User: My starting design is an antibody Fv: VH: EVQLVESGGGLVQPGGSLRLSCAASGFTFGKTSMHWVRQAPGKGLEWVAAIALLLRNTYYADSVKGRFTISADTSKNTAYLQMNSLRAEDTAVYYCSRIHDPNLTMVWGQGTLVTVSS VL: DIQMTQSPSSLSASVGDRVTITCRASQDISRFVAWYQQKPGKAPKLLIYSADKLESGVPSRFSGSRSGTDFTLTISSLQPEDFATYYCQQQNNYTTTFGQGTKVEIK
Its target is a PDZ domain-containing protein from Acidobacteriota: MPSYADSSDGLKLDGVREGSPAEKAGLKAGDKVVKLAGRDVRNVYDYTQALSEMKAGQEYEVEVLRDGQRLTFKITPAVRK

Here is the predicted structure of the unmutated complex.
């Protein structure tokens, strides 16, 4: 089987808003999200399902593929709007 | 029921700016994503931009990168498209849409016309 | 970006004909395709989602199918109100690209 880095699976990030939870976590344009809040992310629907289970102000792990490496970051959705 | 209503369209000169709004009713922003899609007169549908609301990751078509900014204010239940450095080819009806909601069906607004002309 | 190559660009058919429109995705997008009908001056109307699921209120003469990266919209018996332009849209990511559209004209 190809490695996960060789797959089309995952959700690519094209950009993150300045000051957003994604930026503060260290996510960058070009990252491919492969796991979020304990859920494997193969596509946008896995991603949106993970979002539906997340709560503002709580810390979660996010795993991405960046330049062929799997990296893990901690992300906290904003409490304030 | 569930509605999306676009506003802010109008006539603007090349190089100008315009901000479009997409007001939602019948559901509350928070964890969904919002999209802008446009259609130039007599042409097909072109996806423009998206924002995933909770984590605020954003996406732009190459034709608008660096000129357009998508944003949202969940306290006002409204998404926005800030359009700068407008060009004649940006003339289109702009629709907003909710597409990737795990629990709710897709919704489209009725569109707002942007005309970029001297 | 994922390209959706839609064909044909246009077709003419008679009332009662079976009409088939296809989209081919440039990569695997699973079942995540929607089909829309658009009439002049109106917003697109959703017909089919998730490749083959009929939206509520849409007549059963509309159907969708998938074979690998090939997606098909079928109208089993064309009606006069079906003259419109049809679009596919891939929804496998947030850059939800559209096919070029197919104009269906009724003879």
């Amino acid at each position: 089987m190809p490695s996960y880095a060789d797959s089309s699976d995952g959700l690519k990030l094209d950009g993150v808003r300045e000051g957003s939870p994604a930026e503060k976590a260290g996510l960058k344009a070009g990252d491919k999200v492969v796991k979020l809040a304990g859920r494997d992310v193969r596509n946008v629907y896995d991603y949106t399902q993970a979002l539906s289970e997340m709560k503002a102000g709580q810390e979660y792990e996010v795993e991405v593929l960046r330049d062929g490496q799997r990296l893990t970051f901690k992300i906290t959705p904003a409490v304030r709007k | 029921e569930v509605q999306l209503v676009e506003s802010g369209g109008g006539l603007v000169q090349p190089g100008g700016s315009l901000r479009l709004s997409c007001a939602a009713s019948g559901f509350t922003f928070g964890k969904t994503s919002m999209h802008w899609v446009r259609q130039a007169p007599g042409k097909g549908l072109e996806w423009v931009a998206a924002i995933a609301l909770l984590l605020r990751n954003t996406y732009y078509a190459d034709s608008v990168k660096g000129r357009f900014t998508i944003s949202a204010d969940t306290s006002k239940n409204t998404a926005y498209l800030q359009m700068n450095s407008l060009r004649a080819e940006d003339t289109a009806v702009y629709y907003c849409s909710r597409i990737h909601d795990p629990n709710l069906t897709m919704v489209w607004g009725q569109g707002t016309l942007v005309t970029v002309s001297s | 970006d994922i390209q959706m190559t839609q064909s044909p660009s246009s077709l003419s058919a008679s009332v009662g004909d079976r009409v088939t429109i296809t989209c081919r995705a440039s990569q695997d997008i699973s079942r995540f395709v929607a089909w829309y009908q658009q009439k002049p001056g109106k917003a697109p109307k959703l017909l089919i989602y998730s490749a083959d699921k009929l939206e509520s209120g849409v007549p059963s003469r509309f159907s969708g199918s998938r074979s690998g990266t090939d997606f098909t919209l079928t109208i089993s018996s064309l009606q006069p109100e079906d003259f419109a332009t049809y679009y596919c849209q891939q929804q496998n990511n947030y850059t939800t690209t559209f096919g070029q559209g197919t104009k269906v004209e009724i003879k």
How does it sit?

Reply: Every structure and outcome here is a computed prediction, with nothing measured in a lab. Binder residues carry H: or L: for the heavy or light chain, target residues have no prefix, and numbering is sequential along each chain.

In CDR-H2, H:L54 and H:L55 rest against hydrophobic L51 and P77, while H:R56 and H:T58 pair backbones with R17 and G15. CDR-H3 and the light chain gather around V44 and Y45.

User: Is the variant with T to I at position H:58, N to R at L:93 and Y to D at L:94 a worse binder?

Reply: Yes, it is predicted to be far worse. L:Y94 covers L11, V44 and Y47 in the start, and a short, charged aspartate probably suits that patch poorly. No reliable pose emerges to show which mutation matters.

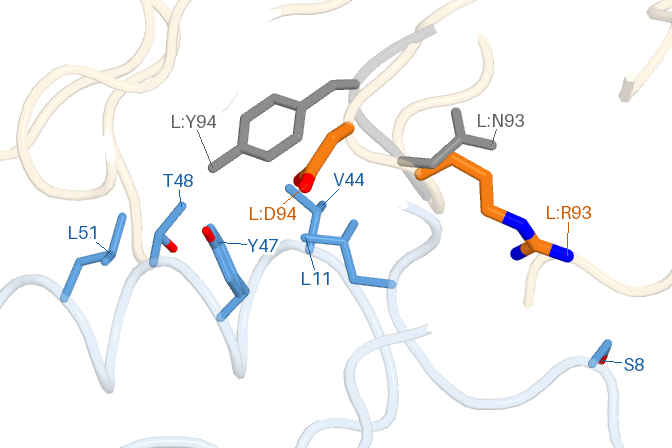
Mutations at L:93 and L:94 overlaid on the starting pose near L11, V44 and Y47, with old side chains gray, new ones orange and target residues blue. These views use one predicted model apiece and draw its polar contacts as dashes; the text follows the consensus of the predictions, so the two can differ.

User: For tighter binding, is L to K at H:54, N to A at H:57 and H to D at H:100 worth synthesizing?

Reply: No, predicted binding is much weaker. The pose is uncertain, but charges replace residues touching L51, P77, V44 and Y45, and alanine cannot reproduce H:N57's hydrogen bond to Y47.

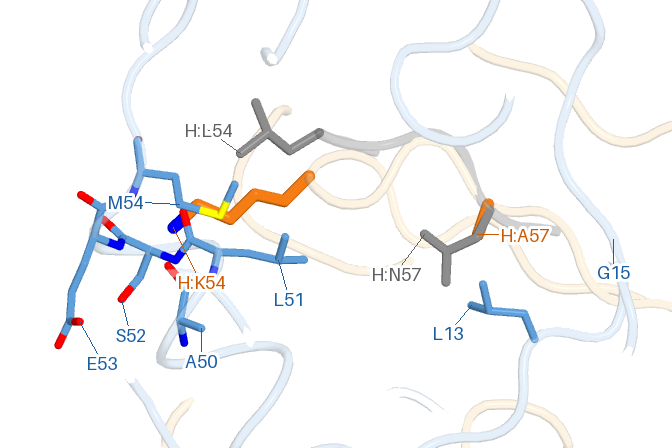
Mutations at H:54 and H:57 overlaid on the starting pose near L13 and L51.

User: True or false: L to F at H:55, N to A at L:93 and Y to N at L:94 would cost binding.

Reply: True, a large loss is predicted. Phenylalanine may crowd H:L55's site among L51, I75 and P77, while asparagine lacks L:Y94's ring. Without a dependable pose, both explanations are guesses.

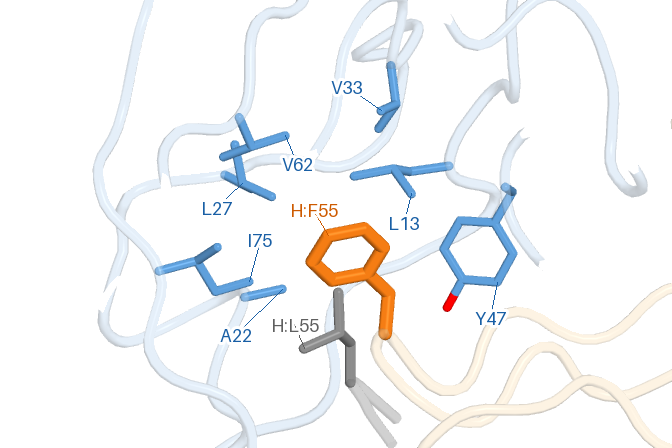
L to F at H:55, with A22, Y47 and I75.

User: What is the expected effect of A to E at H:52 with T to F at L:96?

Reply: It is expected to enhance binding greatly, making this variant the template for further mutations. H:A52 hardly reaches Y47, whereas glutamate hydrogen-bonds to it and lies against L51. L:F96 meets V44, where threonine has no lasting contact. Both larger side chains seem to fill unused space, though their contributions cannot be separated.

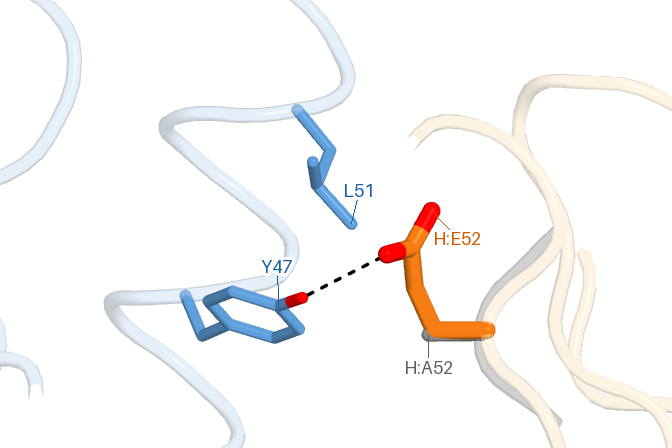
A to E at H:52, with Y47 and L51.

User: Is L to Y at H:104 with Y to R at L:94 worse than this template?

Reply: Yes, far worse in the prediction. H:Y104 keeps V44 but exchanges Y45 for T48. L:R94 leaves L11 and V44 for a salt bridge with D14, which may not repay the lost hydrophobic cover.

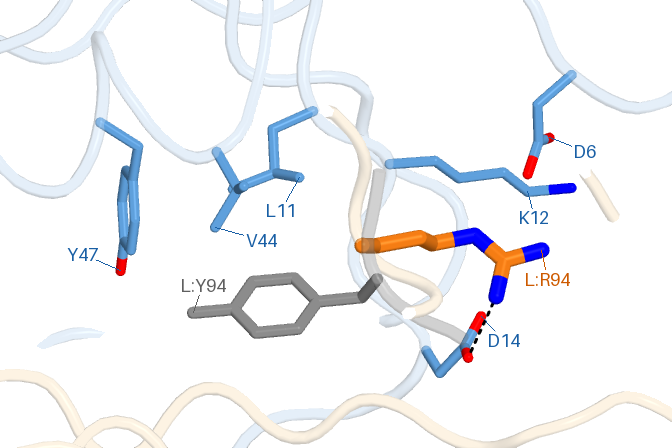
Y to R at L:94, with L11, D14 and V44.

User: Is L to S at H:55, Y to V at H:59 and L to I at H:104 worth making?

Reply: No, it is expected to bind far more weakly. No trustworthy pose results, but smaller residues probably give up H:L55's hydrophobic site and H:Y59's hold on L11 and L13.

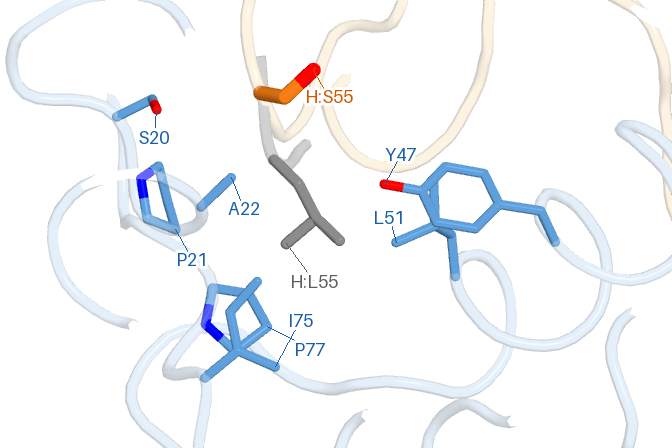
L to S at H:55, with L51, I75 and P77.

User: True or false: L to N at H:54, L to H at H:55 and T to D at H:58 would cost binding.

Reply: True, computed binding falls sharply. The placement is unresolved. Plausibly, polar replacements suit L51 and P77 badly, and aspartate is unwelcome beside D14.

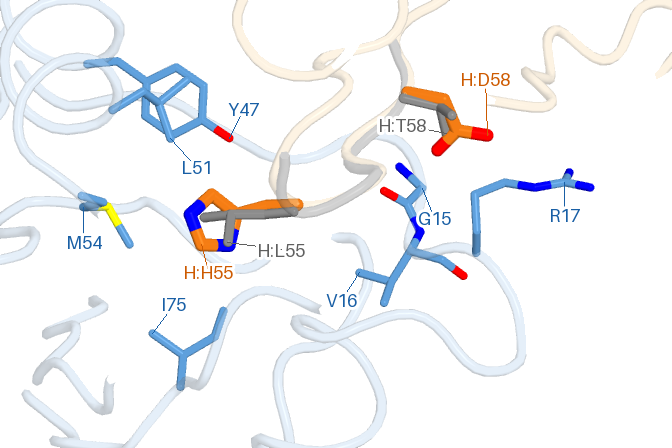
Mutations at H:55 and H:58 overlaid on the template's pose near G15, R17 and L51.

User: What should I expect from L to I at H:54 with Y to R at H:59?

Reply: Binding is expected to diminish greatly. Isoleucine keeps L51 and P77, but arginine only grazes the target where H:Y59 rests on L11 and L13. That points to the missing ring, although H:K31 also loses its hydrogen bonds.

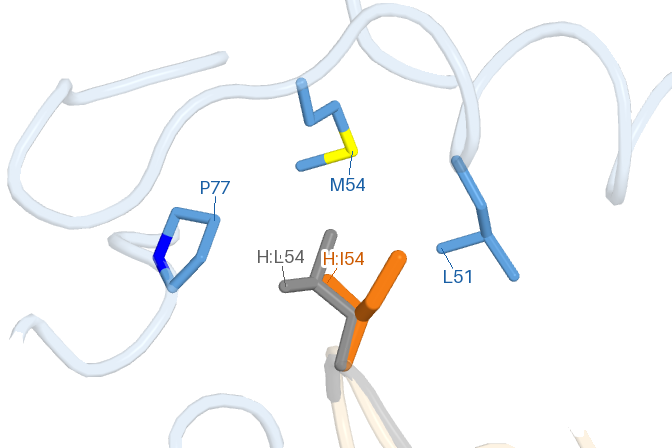
L to I at H:54, with L51, M54 and P77.

User: Is T to R at H:58 with Y to F at L:94 worse than the template?

Reply: Yes, by a wide predicted margin. H:R58 loses threonine's backbone bonds to D14 and G15 and brings positive charge near R17, a likely penalty. L:F94 keeps V44 but trades L11 for Y47.

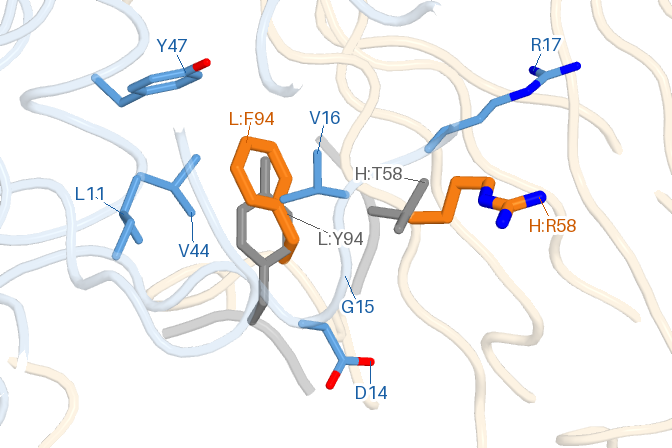
Mutations at H:58 and L:94, with G15, R17 and V44.

User: Is P to L at H:102, Q to N at L:91 and Y to L at L:94 worth synthesizing?

Reply: No, modelled binding is much poorer. H:102 moves from Q49 to T48, and L:F96 loses V44. Yet L:L94 still touches L11 and V44, and L:91 stays marginal, so the contacts hardly explain so large a drop.

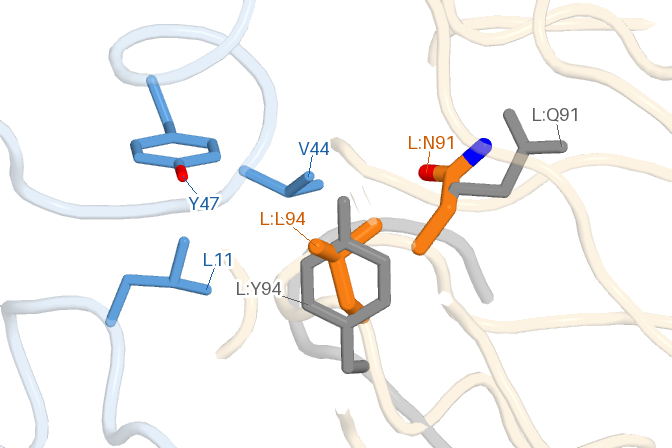
Mutations at L:91 and L:94, with L11, V44 and Y47.

User: True or false: E to Y at H:52, L to V at H:55 and Y to V at H:59 would cost binding.

Reply: True, the predicted loss is large. With no credible pose, I can only infer that tyrosine disrupts H:E52's bond to Y47, or that the valines fall short of their hydrophobic partners.

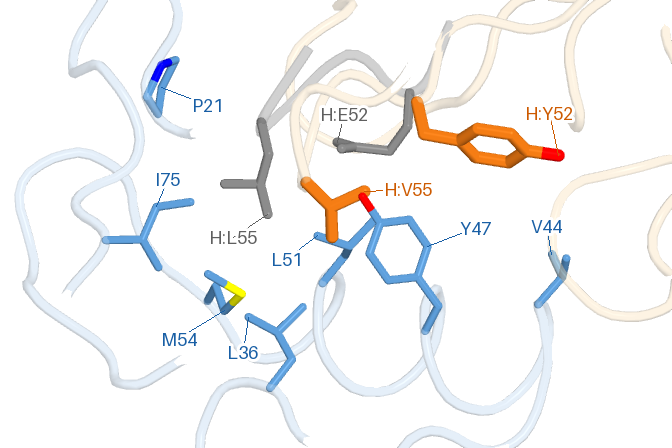
Mutations at H:52 and H:55 overlaid on the template's pose near Y47 and L51.

User: What is the expected effect of T to L at H:58 with N to Q at L:93?

Reply: It is expected to enhance binding, and this becomes the template. H:L58 preserves the backbone pairing with D14 and G15 and leans on V16 instead of R17. L:Q93 hydrogen-bonds to the backbones of G10 and R42, where the shorter asparagine only brushes V44. Either could account for the gain.

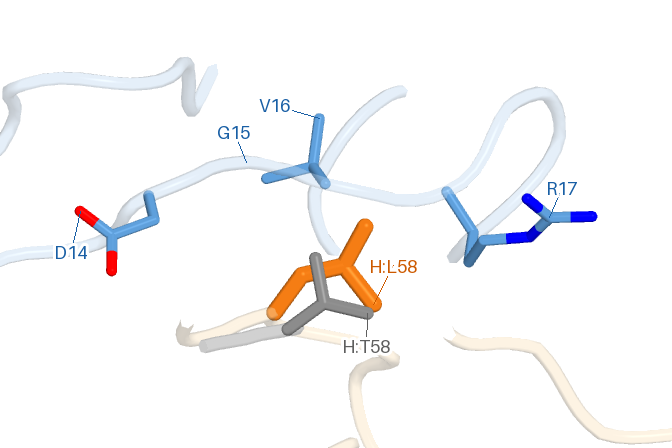
T to L at H:58, with D14, G15, V16 and R17.

User: Is F to K at L:32 with F to I at L:96 worse than that template?

Reply: Yes, it is predicted to be far worse. Lysine still meets Y45, though without an aromatic face, and isoleucine loses V44. One or both rings probably matter.

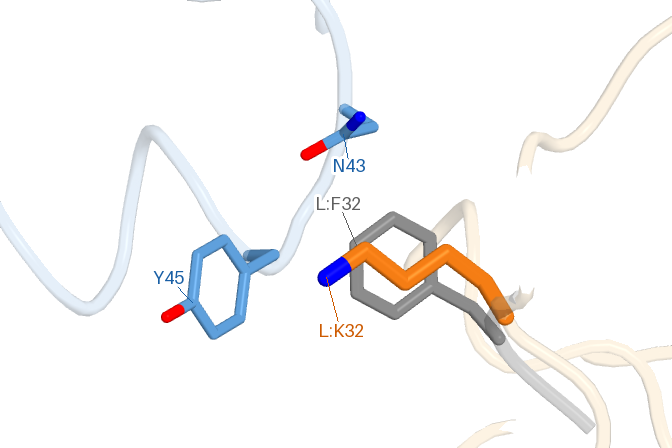
F to K at L:32, with N43 and Y45.

User: Is N to Q at H:57 with Y to E at H:59 worth making?

Reply: No, predicted binding is weaker. Glutamine keeps L13 and the bond to Y47, but H:E52 loses its own bond there. H:E59 abandons L11 and L13 and sits by D14, which probably repels it.

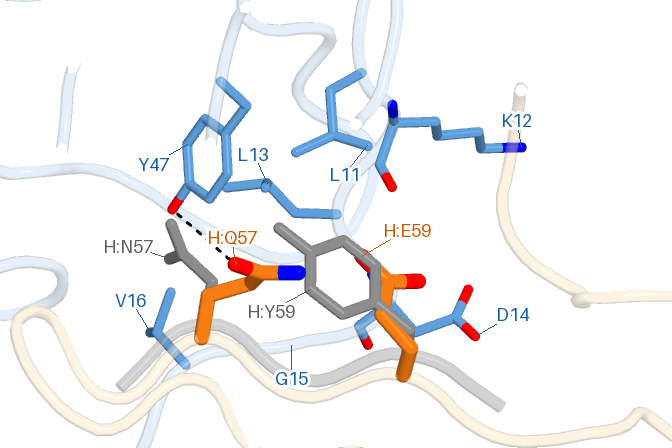
Mutations at H:57 and H:59, with L13, D14 and Y47.

User: True or false: K to P at H:31 with Y to F at L:94 would cost binding.

Reply: True, a loss is predicted. Proline cannot make lysine's hydrogen bonds to the backbones of S52 and M54. L:F94 retains L11 and V44 and adds Y47, so proline is the likelier cause, though the missing hydroxyl may count.

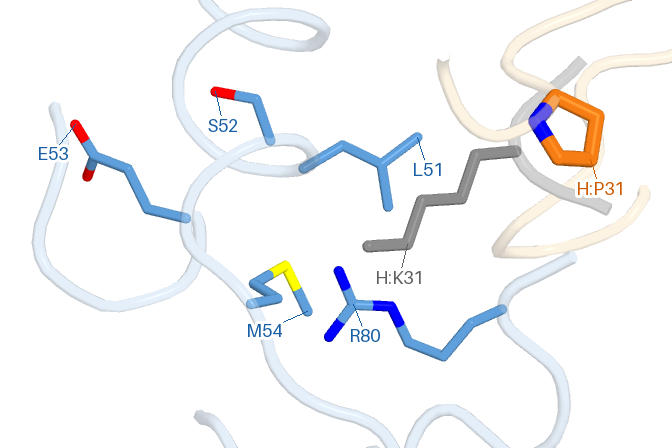
K to P at H:31, with S52, M54 and R80.

User: What should I expect from T to Y at H:28, R to Y at H:56 and P to L at H:102?

Reply: Essentially no effect is expected, so the template stays. H:Y28 has no stable contact, and H:Y56 keeps the backbone bond to R17, apparently needing no arginine for it. H:L102 adds a bond from its backbone to Q49, with no net benefit to the variant.

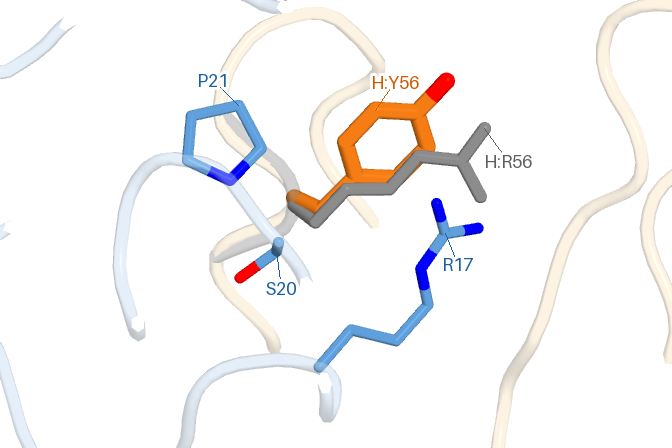
R to Y at H:56, with R17, S20 and P21.

User: Is Q to R at L:91 with F to Y at L:96 worse than the template?

Reply: Yes, computed binding is far worse. The binder shifts, with L:R91 forming a salt bridge to E53, L:Y96 leaving V44 and H:L55 losing P77. The new polar groups may fit poorly around V44.

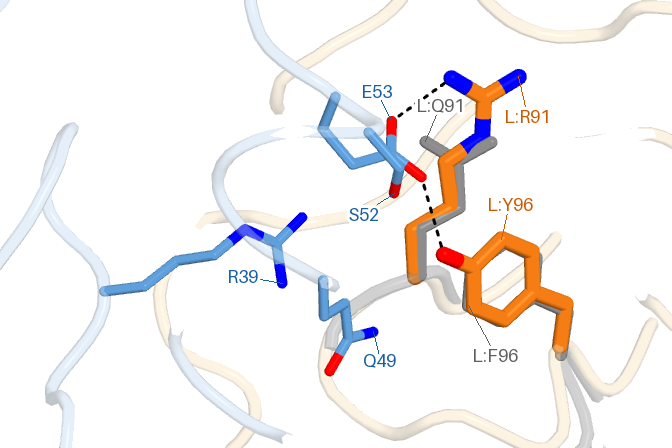
Mutations at L:91 and L:96 near Q49 and E53, with the template overlaid on the variant's pose.

User: Is N to T at H:57, D to L at H:101 and P to L at H:102 worth synthesizing?

Reply: Yes, likely so: predicted binding improves, and all three mutations are kept. H:D101 scarcely meets T48, whereas leucine lies against T48, L51 and S52 and bonds to T48 through its backbone. H:T57 retains asparagine's contacts, and H:L102 again bonds to Q49, as in the neutral variant. H:L101 is thus the likeliest contributor, though it is never tested alone.

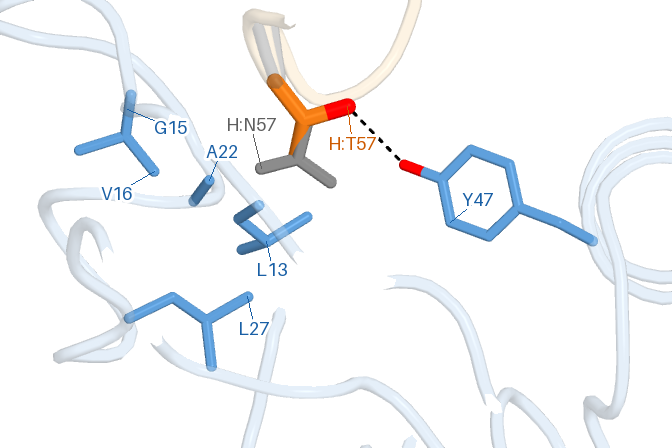
N to T at H:57, with L13 and Y47.

User: Which design is best overall, and what does this target want?

Reply: That last variant, predicted to bind far better than the start: VH: EVQLVESGGGLVQPGGSLRLSCAASGFTFGKTSMHWVRQAPGKGLEWVAAIELLLRTLYYADSVKGRFTISADTSKNTAYLQMNSLRAEDTAVYYCSRIHLLNLTMVWGQGTLVTVSS VL: DIQMTQSPSSLSASVGDRVTITCRASQDISRFVAWYQQKPGKAPKLLIYSADKLESGVPSRFSGSRSGTDFTLTISSLQPEDFATYYCQQQNQYTFTFGQGTKVEIK

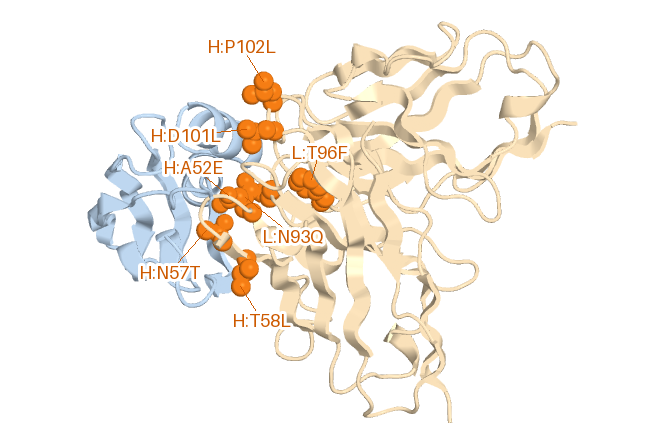
The final complex, with the target pale blue, the binder pale orange and mutated side chains as orange spheres.

It carries H:E52, H:T57, H:L58, H:L101, H:L102, L:Q93 and L:F96. Because mutations always come in groups, individual roles remain inferences.

The predictions favor leucines at H:54, H:55 and H:101 around L51, and aromatic rings at H:59, L:32, L:94 and L:96 over L11, L13, V44 and Y45. They favor backbone pairing of H:56 and H:58 with the strand from D14 to R17, where some side-chain variation is tolerated. Polar side chains fit where they reach hydrogen-bond partners: H:E52 and H:T57 at Y47, and H:K31 and L:Q93 at the target's backbone.

They disfavor small or polar residues at H:55, charges at H:58, H:59 or L:94, and salt bridges gained at the expense of hydrophobic contact.